# Fitting a minibinder to a DUF4440 protein

How does a small helical protein grip a surface that mixes oily side chains with histidines and charges of both signs? It has to cover the nonpolar patches without stranding polar groups away from water or a partner. That is the problem posed by our target, a DUF4440 domain-containing protein from Actinomycetes.

All structures and binding outcomes here are computed predictions, with no measurements behind them.

Target sequence: MSAVRVADAATRAAVLATEDARRAALVAHDLDALDALFDDTLVHVHAPGLIHTKALLMEHVATRHAYLAVTRDDLVVRTIGDDVAVVTGRIVNRLRTAEGGERTLGGVATQVLVRGDDGRWRFVSFQMTPDGKQEWGALPSQLAAGPDDQKDSAR

Starting binder, 93 residues: MSPVERRHAALSPAERRRTFRRLLRQLEGVLAEYRHAIRYSGDPALAERIADSYRDLREQMKILIGLGSISPITAADGYVLFRNFERAWNLYV

Here is the predicted structure of the unmutated complex.
Amino acid sequence: MSAVRVADAATRAAVLATEDARRAALVAHDLDALDALFDDTLVHVHAPGLIHTKALLMEHVATRHAYLAVTRDDLVVRTIGDDVAVVTGRIVNRLRTAEGGERTLGGVATQVLVRGDDGRWRFVSFQMTPDGKQEWGALPSQLAAGPDDQKDSAR
Amino acid sequence: MSPVERRHAALSPAERRRTFRRLLRQLEGVLAEYRHAIRYSGDPALAERIADSYRDLREQMKILIGLGSISPITAADGYVLFRNFERAWNLYV
Repeated sequence: MSAVRVADAATRAAVLATEDARRAALVAHDLDALDALFDDTLVHVHAPGLIHTKALLMEHVATRHAYLAVTRDDLVVRTIGDDVAVVTGRIVNRLRTAEGGERTLGGVATQVLVRGDDGRWRFVSFQMTPDGKQEWGALPSQLAAGPDDQKDSAR
Repeated sequence: MSPVERRHAALSPAERRRTFRRLLRQLEGVLAEYRHAIRYSGDPALAERIADSYRDLREQMKILIGLGSISPITAADGYVLFRNFERAWNLYV
């Protein structure tokens, strides 16, 4: 039957402290802290669908200091037995853009953590569904050009 | 004035328009390449090299928009492509 439960207060606090440490390490670009928080079996699913193992994710984070802030809200922590936790809830990333500005990207995320023999929680899975509309299909010039106007666009 | 700004300022209005259209096509290609890299390649160094190409194209296109001669709707094509690239870049975080 289901061993799935809403986490008790102590387990919830420990799991959320682990997530707080992950958020802080991303913002600080603290690669050693991230390495300690990620289980060696980590699978990270990026929003576009690309999957990284821990080694590739660490290289990606090292290459790119993306995070200005990470905000979490409405987090639900469930456990499966004593040593597995599932965190679901809102995430808002304030990020450096490619041009050097900043942008906010929000969504909802599911994360899985395991508790090791040392009593520490570590991440084994991350996936985010981002907010917002899909990309645009047509360029403004294409939308403005009606069927009759398309004859003149060959220049 | 930077060397890039001087180079583009020396162009006639017609040359500016032709140059901008060429840069638009290049940027469409760069965006397609970036989307492929962040979905299938997984190579962070490749993704950053493509982002460098984007930054170069954006700089040139913004200069041409600022100098004039580019119609508002054609300039809007550029801004849509900038937005699309920046979204892809931020999704790959």

Each round changes the parent sequence, meaning the best design so far, and compares the variant with it.

## Round 1: E48I

Binder E48, in helix 3, only grazes target T63. Does E48I reduce predicted binding to the target?

Prediction: Yes, it reduces it, and the parent sequence stays. The variant cannot be placed reliably on the target, so no contacts explain the loss.

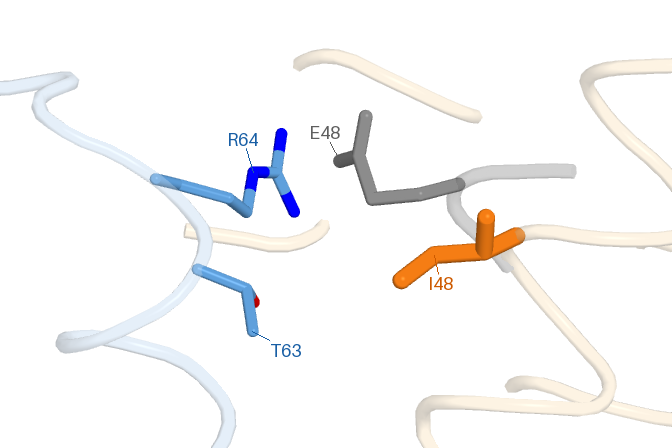
E48I beside target T63 and R64, with the old side chain gray, the new one orange and target residues blue. Throughout, dashed lines are the polar contacts of just the one model drawn; the description keeps to bonds found in a majority of the models.

## Round 2: L91F

Binder L91, in helix 4, nestles against target A47, P48, L105 and P130. What happens to modelled affinity when L91F is introduced?

Prediction: Affinity falls, so leucine remains. No dependable bound structure emerges, though a rigid ring may be an awkward fit for this nonpolar patch.

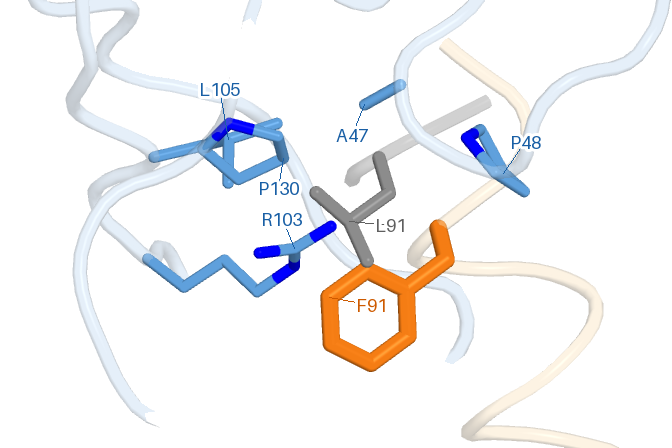
L91F with target A47, P48, R103, L105 and P130.

## Round 3: L91V

The same leucine, on the same patch, now becomes a shorter valine. Does L91V sacrifice computed binding strength?

Prediction: Yes, strength is sacrificed, and the change is dropped. Valine may reach too little of the patch for this parent sequence, but the modelled complex is too uncertain to tell.

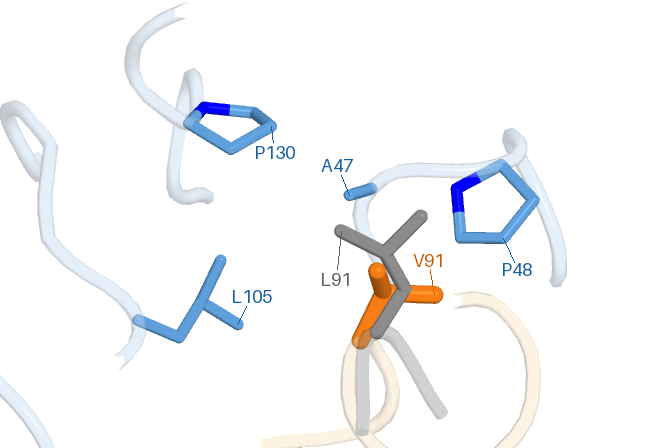
L91V with target A47, P48, L105 and P130.

## Round 4: W89Y

Binder W89, in helix 4, rests on target R64, T97 and A98, and its backbone hydrogen-bonds to that arginine. Up, down, or flat: how does W89Y affect predicted binding?

Prediction: Up, by a large margin, and W89Y joins the parent sequence. Tyrosine keeps the same contacts, while binder E48, F85 and E86 gain packing against target T63, A98 and T97, respectively. The smaller ring plausibly lets the binder settle closer.

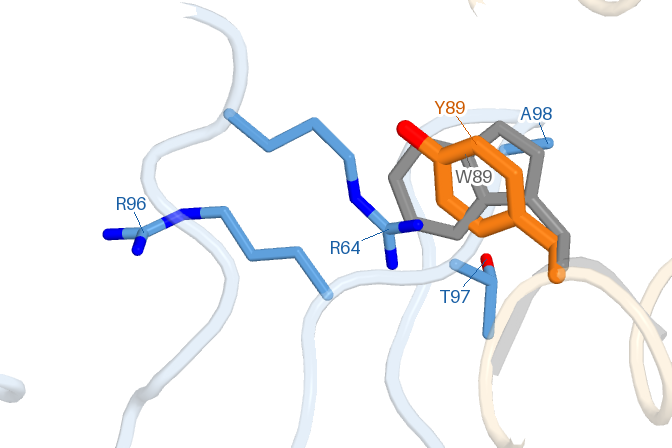
W89Y with target R64, R96, T97 and A98.

## Round 5: S41D and N90T

Binder S41, in helix 2, skims target L50. Binder N90, in helix 4, touches target L95 and hydrogen-bonds to the backbone of target R96. Do S41D and N90T together reduce modelled binding?

Prediction: No, they increase it, and both are carried forward. D41 still only skims target L50, while T90 trades the asparagine's contacts for packing on target L105. Threonine's methyl group may suit that leucine, but neither change can be credited alone.

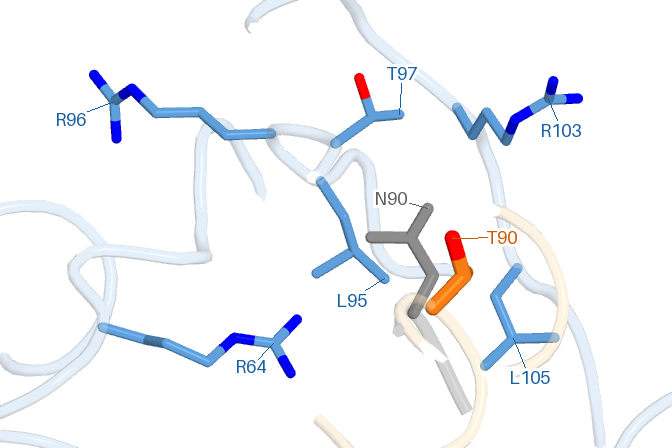
N90T with target R64, L95, R96, T97, R103 and L105.

## Round 6: L91M

Binder L91 still covers target A47, P48, L105 and P130. What happens to expected affinity with L91M?

Prediction: Affinity holds steady, and the parent sequence keeps leucine. Methionine reaches the same residues, probably because it is flexible and similarly nonpolar. Binder R87 and T90 gain contacts with target R103, and binder V93 with target H44, without a clear benefit.

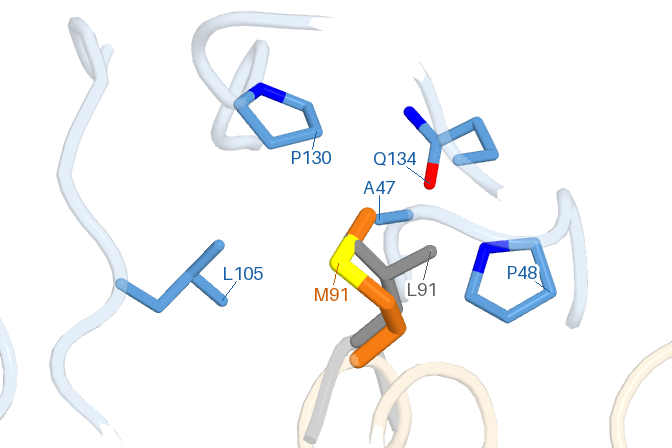
L91M with target A47, P48, L105, P130 and Q134.

## Round 7: T90F

Binder T90 sits against target L105. Does T90F, which installs an aromatic ring, sacrifice predicted binding strength?

Prediction: Yes, strength is lost, so threonine stays. Phenylalanine touches target L95, R103 and L105, and binder Y92 gains a hydrogen bond to target H60. These added contacts do not explain the loss; perhaps accommodating the ring strains the fit.

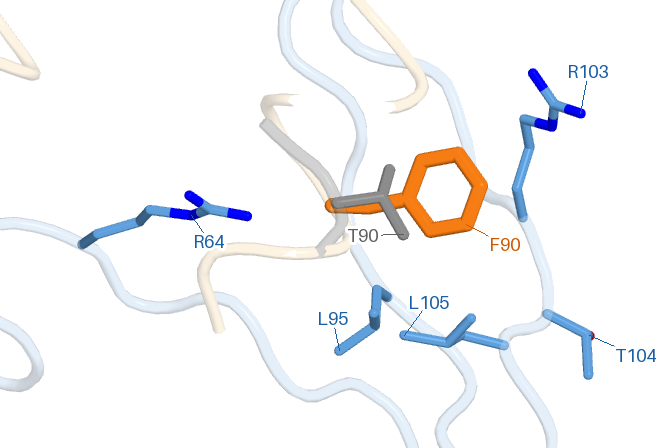
T90F with target R64, L95, R103, T104 and L105.

## Round 8: R83W

Binder R83, in helix 4, makes only glancing contact with target R103 and W136. Up, down, or flat: where does R83W take computed binding?

Prediction: Down, steeply, and the change is discarded. Tryptophan lies against target K133 and W136, while binder E48 loses its packing on target T63. Bulk here may shift the binder at the expense of other parts of the interface.

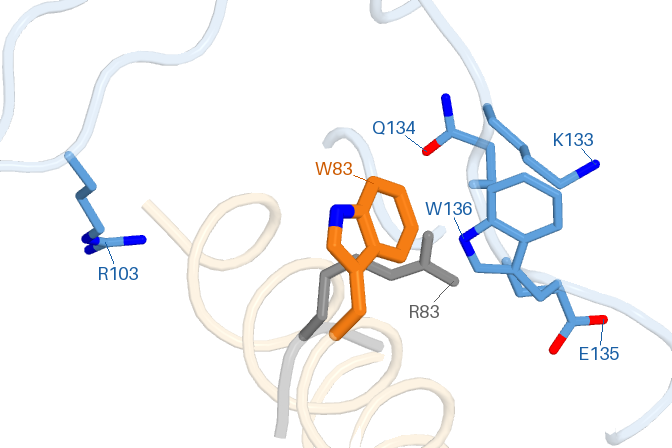
R83W with target R103, K133, Q134, E135 and W136.

## Round 9: L91V

Binder L91 contacts target A47, P48, L105 and P130 as in round 3, but the parent sequence now carries S41D, W89Y and N90T. Does L91V reduce predicted binding here?

Prediction: No, binding holds, though leucine is retained. Valine keeps only target P48, and the backbone of binder V93 gains a hydrogen bond to target H44. The improved surroundings may cushion the lost packing, so a change's effect can depend on its parent sequence.

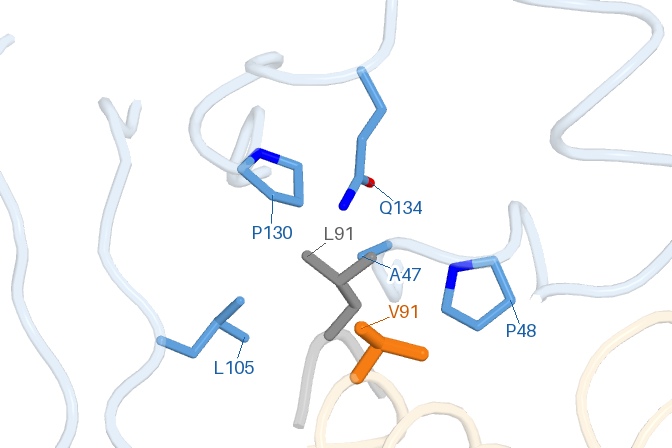
L91V with target A47, P48, L105, P130 and Q134.

## Round 10: L81V

Binder L81, in helix 4, leans on target L139. What happens to modelled affinity when L81V is introduced?

Prediction: Affinity holds steady, and the parent sequence is unchanged. Valine scarcely reaches target L139, and binder V93 loses its backbone hydrogen bond to target Y67. Neither contact appears essential.

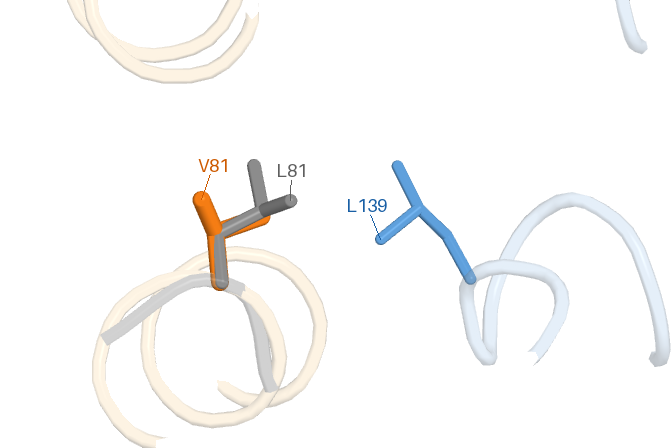
L81V with target L139.

## Round 11: R39I

Binder R39, in helix 2, lies against target P48. Does R39I sacrifice expected binding strength?

Prediction: No, strength is preserved, but the change is not adopted. Isoleucine also meets target P48, suggesting that this contact needs hydrocarbon rather than charge. The extra contacts with target R103 and H44 from round 6 reappear.

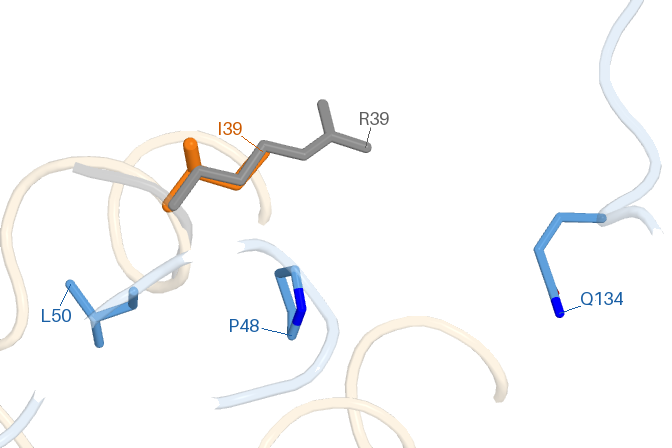
R39I with target P48, L50 and Q134.

## Round 12: E28D and Y92K

Binder E28, in helix 2, brushes target L139. Binder Y92, in the terminal loop, fits against target H46, L50, H52 and H60, while its backbone hydrogen-bonds to target H60 and R64. Up, down, or flat: how do E28D and Y92K affect predicted binding?

Prediction: Down, sharply, and neither is kept. There is no trustworthy bound structure to inspect. Replacing a well-surrounded ring with charged lysine is the likelier cause, although the two changes are not separated.

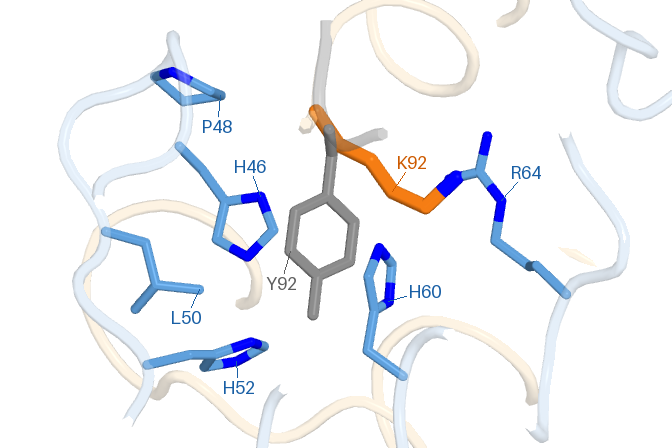
Y92K overlaid on the parent sequence's pose, with target H46, P48, L50, H52, H60 and R64.

## Round 13: T90W

Binder T90, which touches target L105, now becomes tryptophan. Does T90W reduce computed binding?

Prediction: Yes, it reduces it, and threonine stays. Tryptophan spreads across target T97, R103 and L105, and binder Y92 gains a hydrogen bond to target H60. As with phenylalanine, broader contact does not help, suggesting that this position suits a compact side chain.

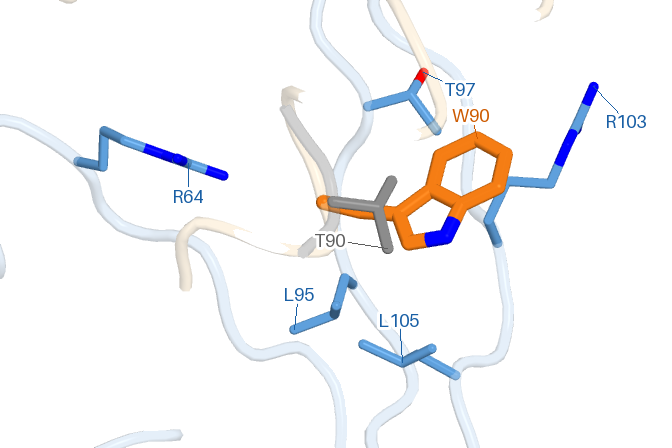
T90W with target R64, L95, T97, R103 and L105.

## Round 14: V80M

Binder V80, in helix 4, is tucked against target W136, L139 and P140. What happens to predicted affinity with V80M?

Prediction: Affinity stays about level, and valine remains. Methionine gives up target W136, adds G137 and A138, and keeps L139 and P140. This stretch of the target seems to accept either nonpolar shape.

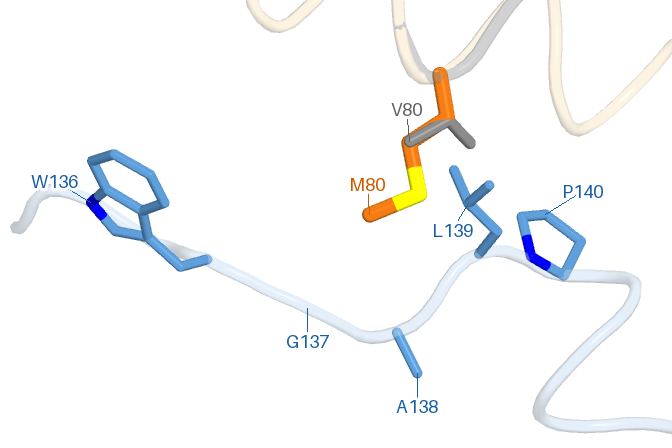
V80M with target W136, G137, A138, L139 and P140.

## Round 15: L81G and Y92S

Binder L81 touches target L139, and binder Y92 sits among target H46, L50, H52 and H60. Do L81G and Y92S sacrifice modelled binding strength?

Prediction: Yes, strength is sacrificed, and both are dropped. Glycine makes no lasting contact, while serine hydrogen-bonds to target H60 and R64 but loses the ring's packing. Binder N84 newly meets target W136. Lost packing, a helix loosened by glycine, or both could be responsible.

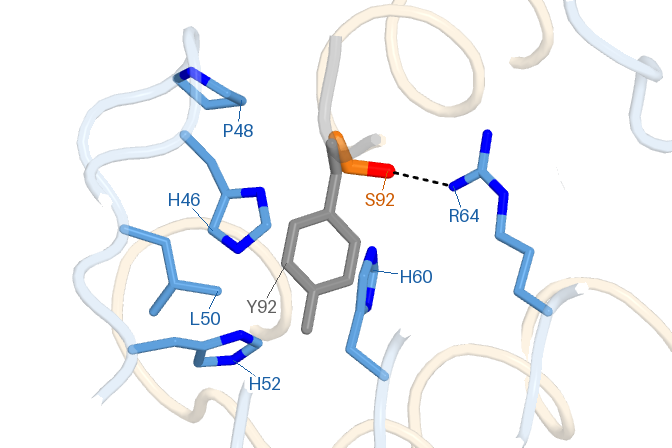
Y92S with target H46, P48, L50, H52, H60 and R64.

## Round 16: R83D

Binder R83 lightly touches target R103 and W136. Up, down, or flat: how does R83D affect predicted binding?

Prediction: Up, and R83D enters the parent sequence. Aspartate forms a salt bridge with target R103, and binder N84 gains packing on target W136. Turning neighbouring positive charges into an attracting pair probably explains the gain.

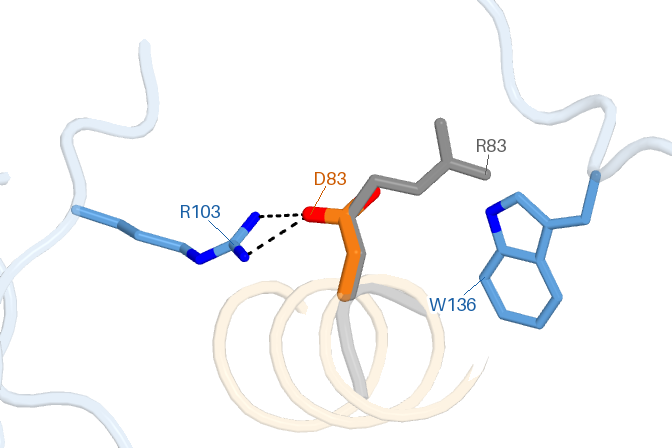
R83D with target R103 and W136.

## What this target wants from a binder

The best design overall carries S41D, R83D, W89Y and N90T. It is predicted to bind far better than the start, with a confidently modelled interface.

Final sequence: MSPVERRHAALSPAERRRTFRRLLRQLEGVLAEYRHAIRYDGDPALAERIADSYRDLREQMKILIGLGSISPITAADGYVLFDNFERAYTLYV

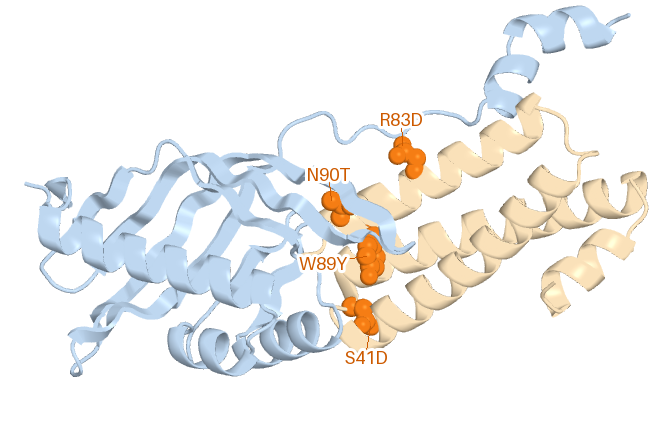
The whole final complex, with the target pale blue, the binder pale orange and side chains that differ from the start as orange spheres.

The predictions favor an interface carried mainly by binder helix 4 and its tail. They prefer tyrosine to tryptophan at binder position 89, against target R64, T97 and A98, and aspartate at 83, opposite target R103. Compact threonine suits binder position 90, though its gain is seen only alongside S41D. Position 91 takes leucine or methionine over the patch around target P48, with valine tolerated only in the improved parent sequence. Binder Y92 appears worth keeping among the target's histidines, judging from paired changes.

Further modelled support, untested by changes, comes from binder D77 hydrogen-bonding to target S141 and binder R58 pairing with target E99. Binder positions 39, 80 and 81 tolerate the nonpolar replacements tried.

The predictions disfavor bulky aromatic rings at binder positions 83 and 90 and, in the starting design, E48I and L91F. Overall, they reward matched size and charge more than added contact.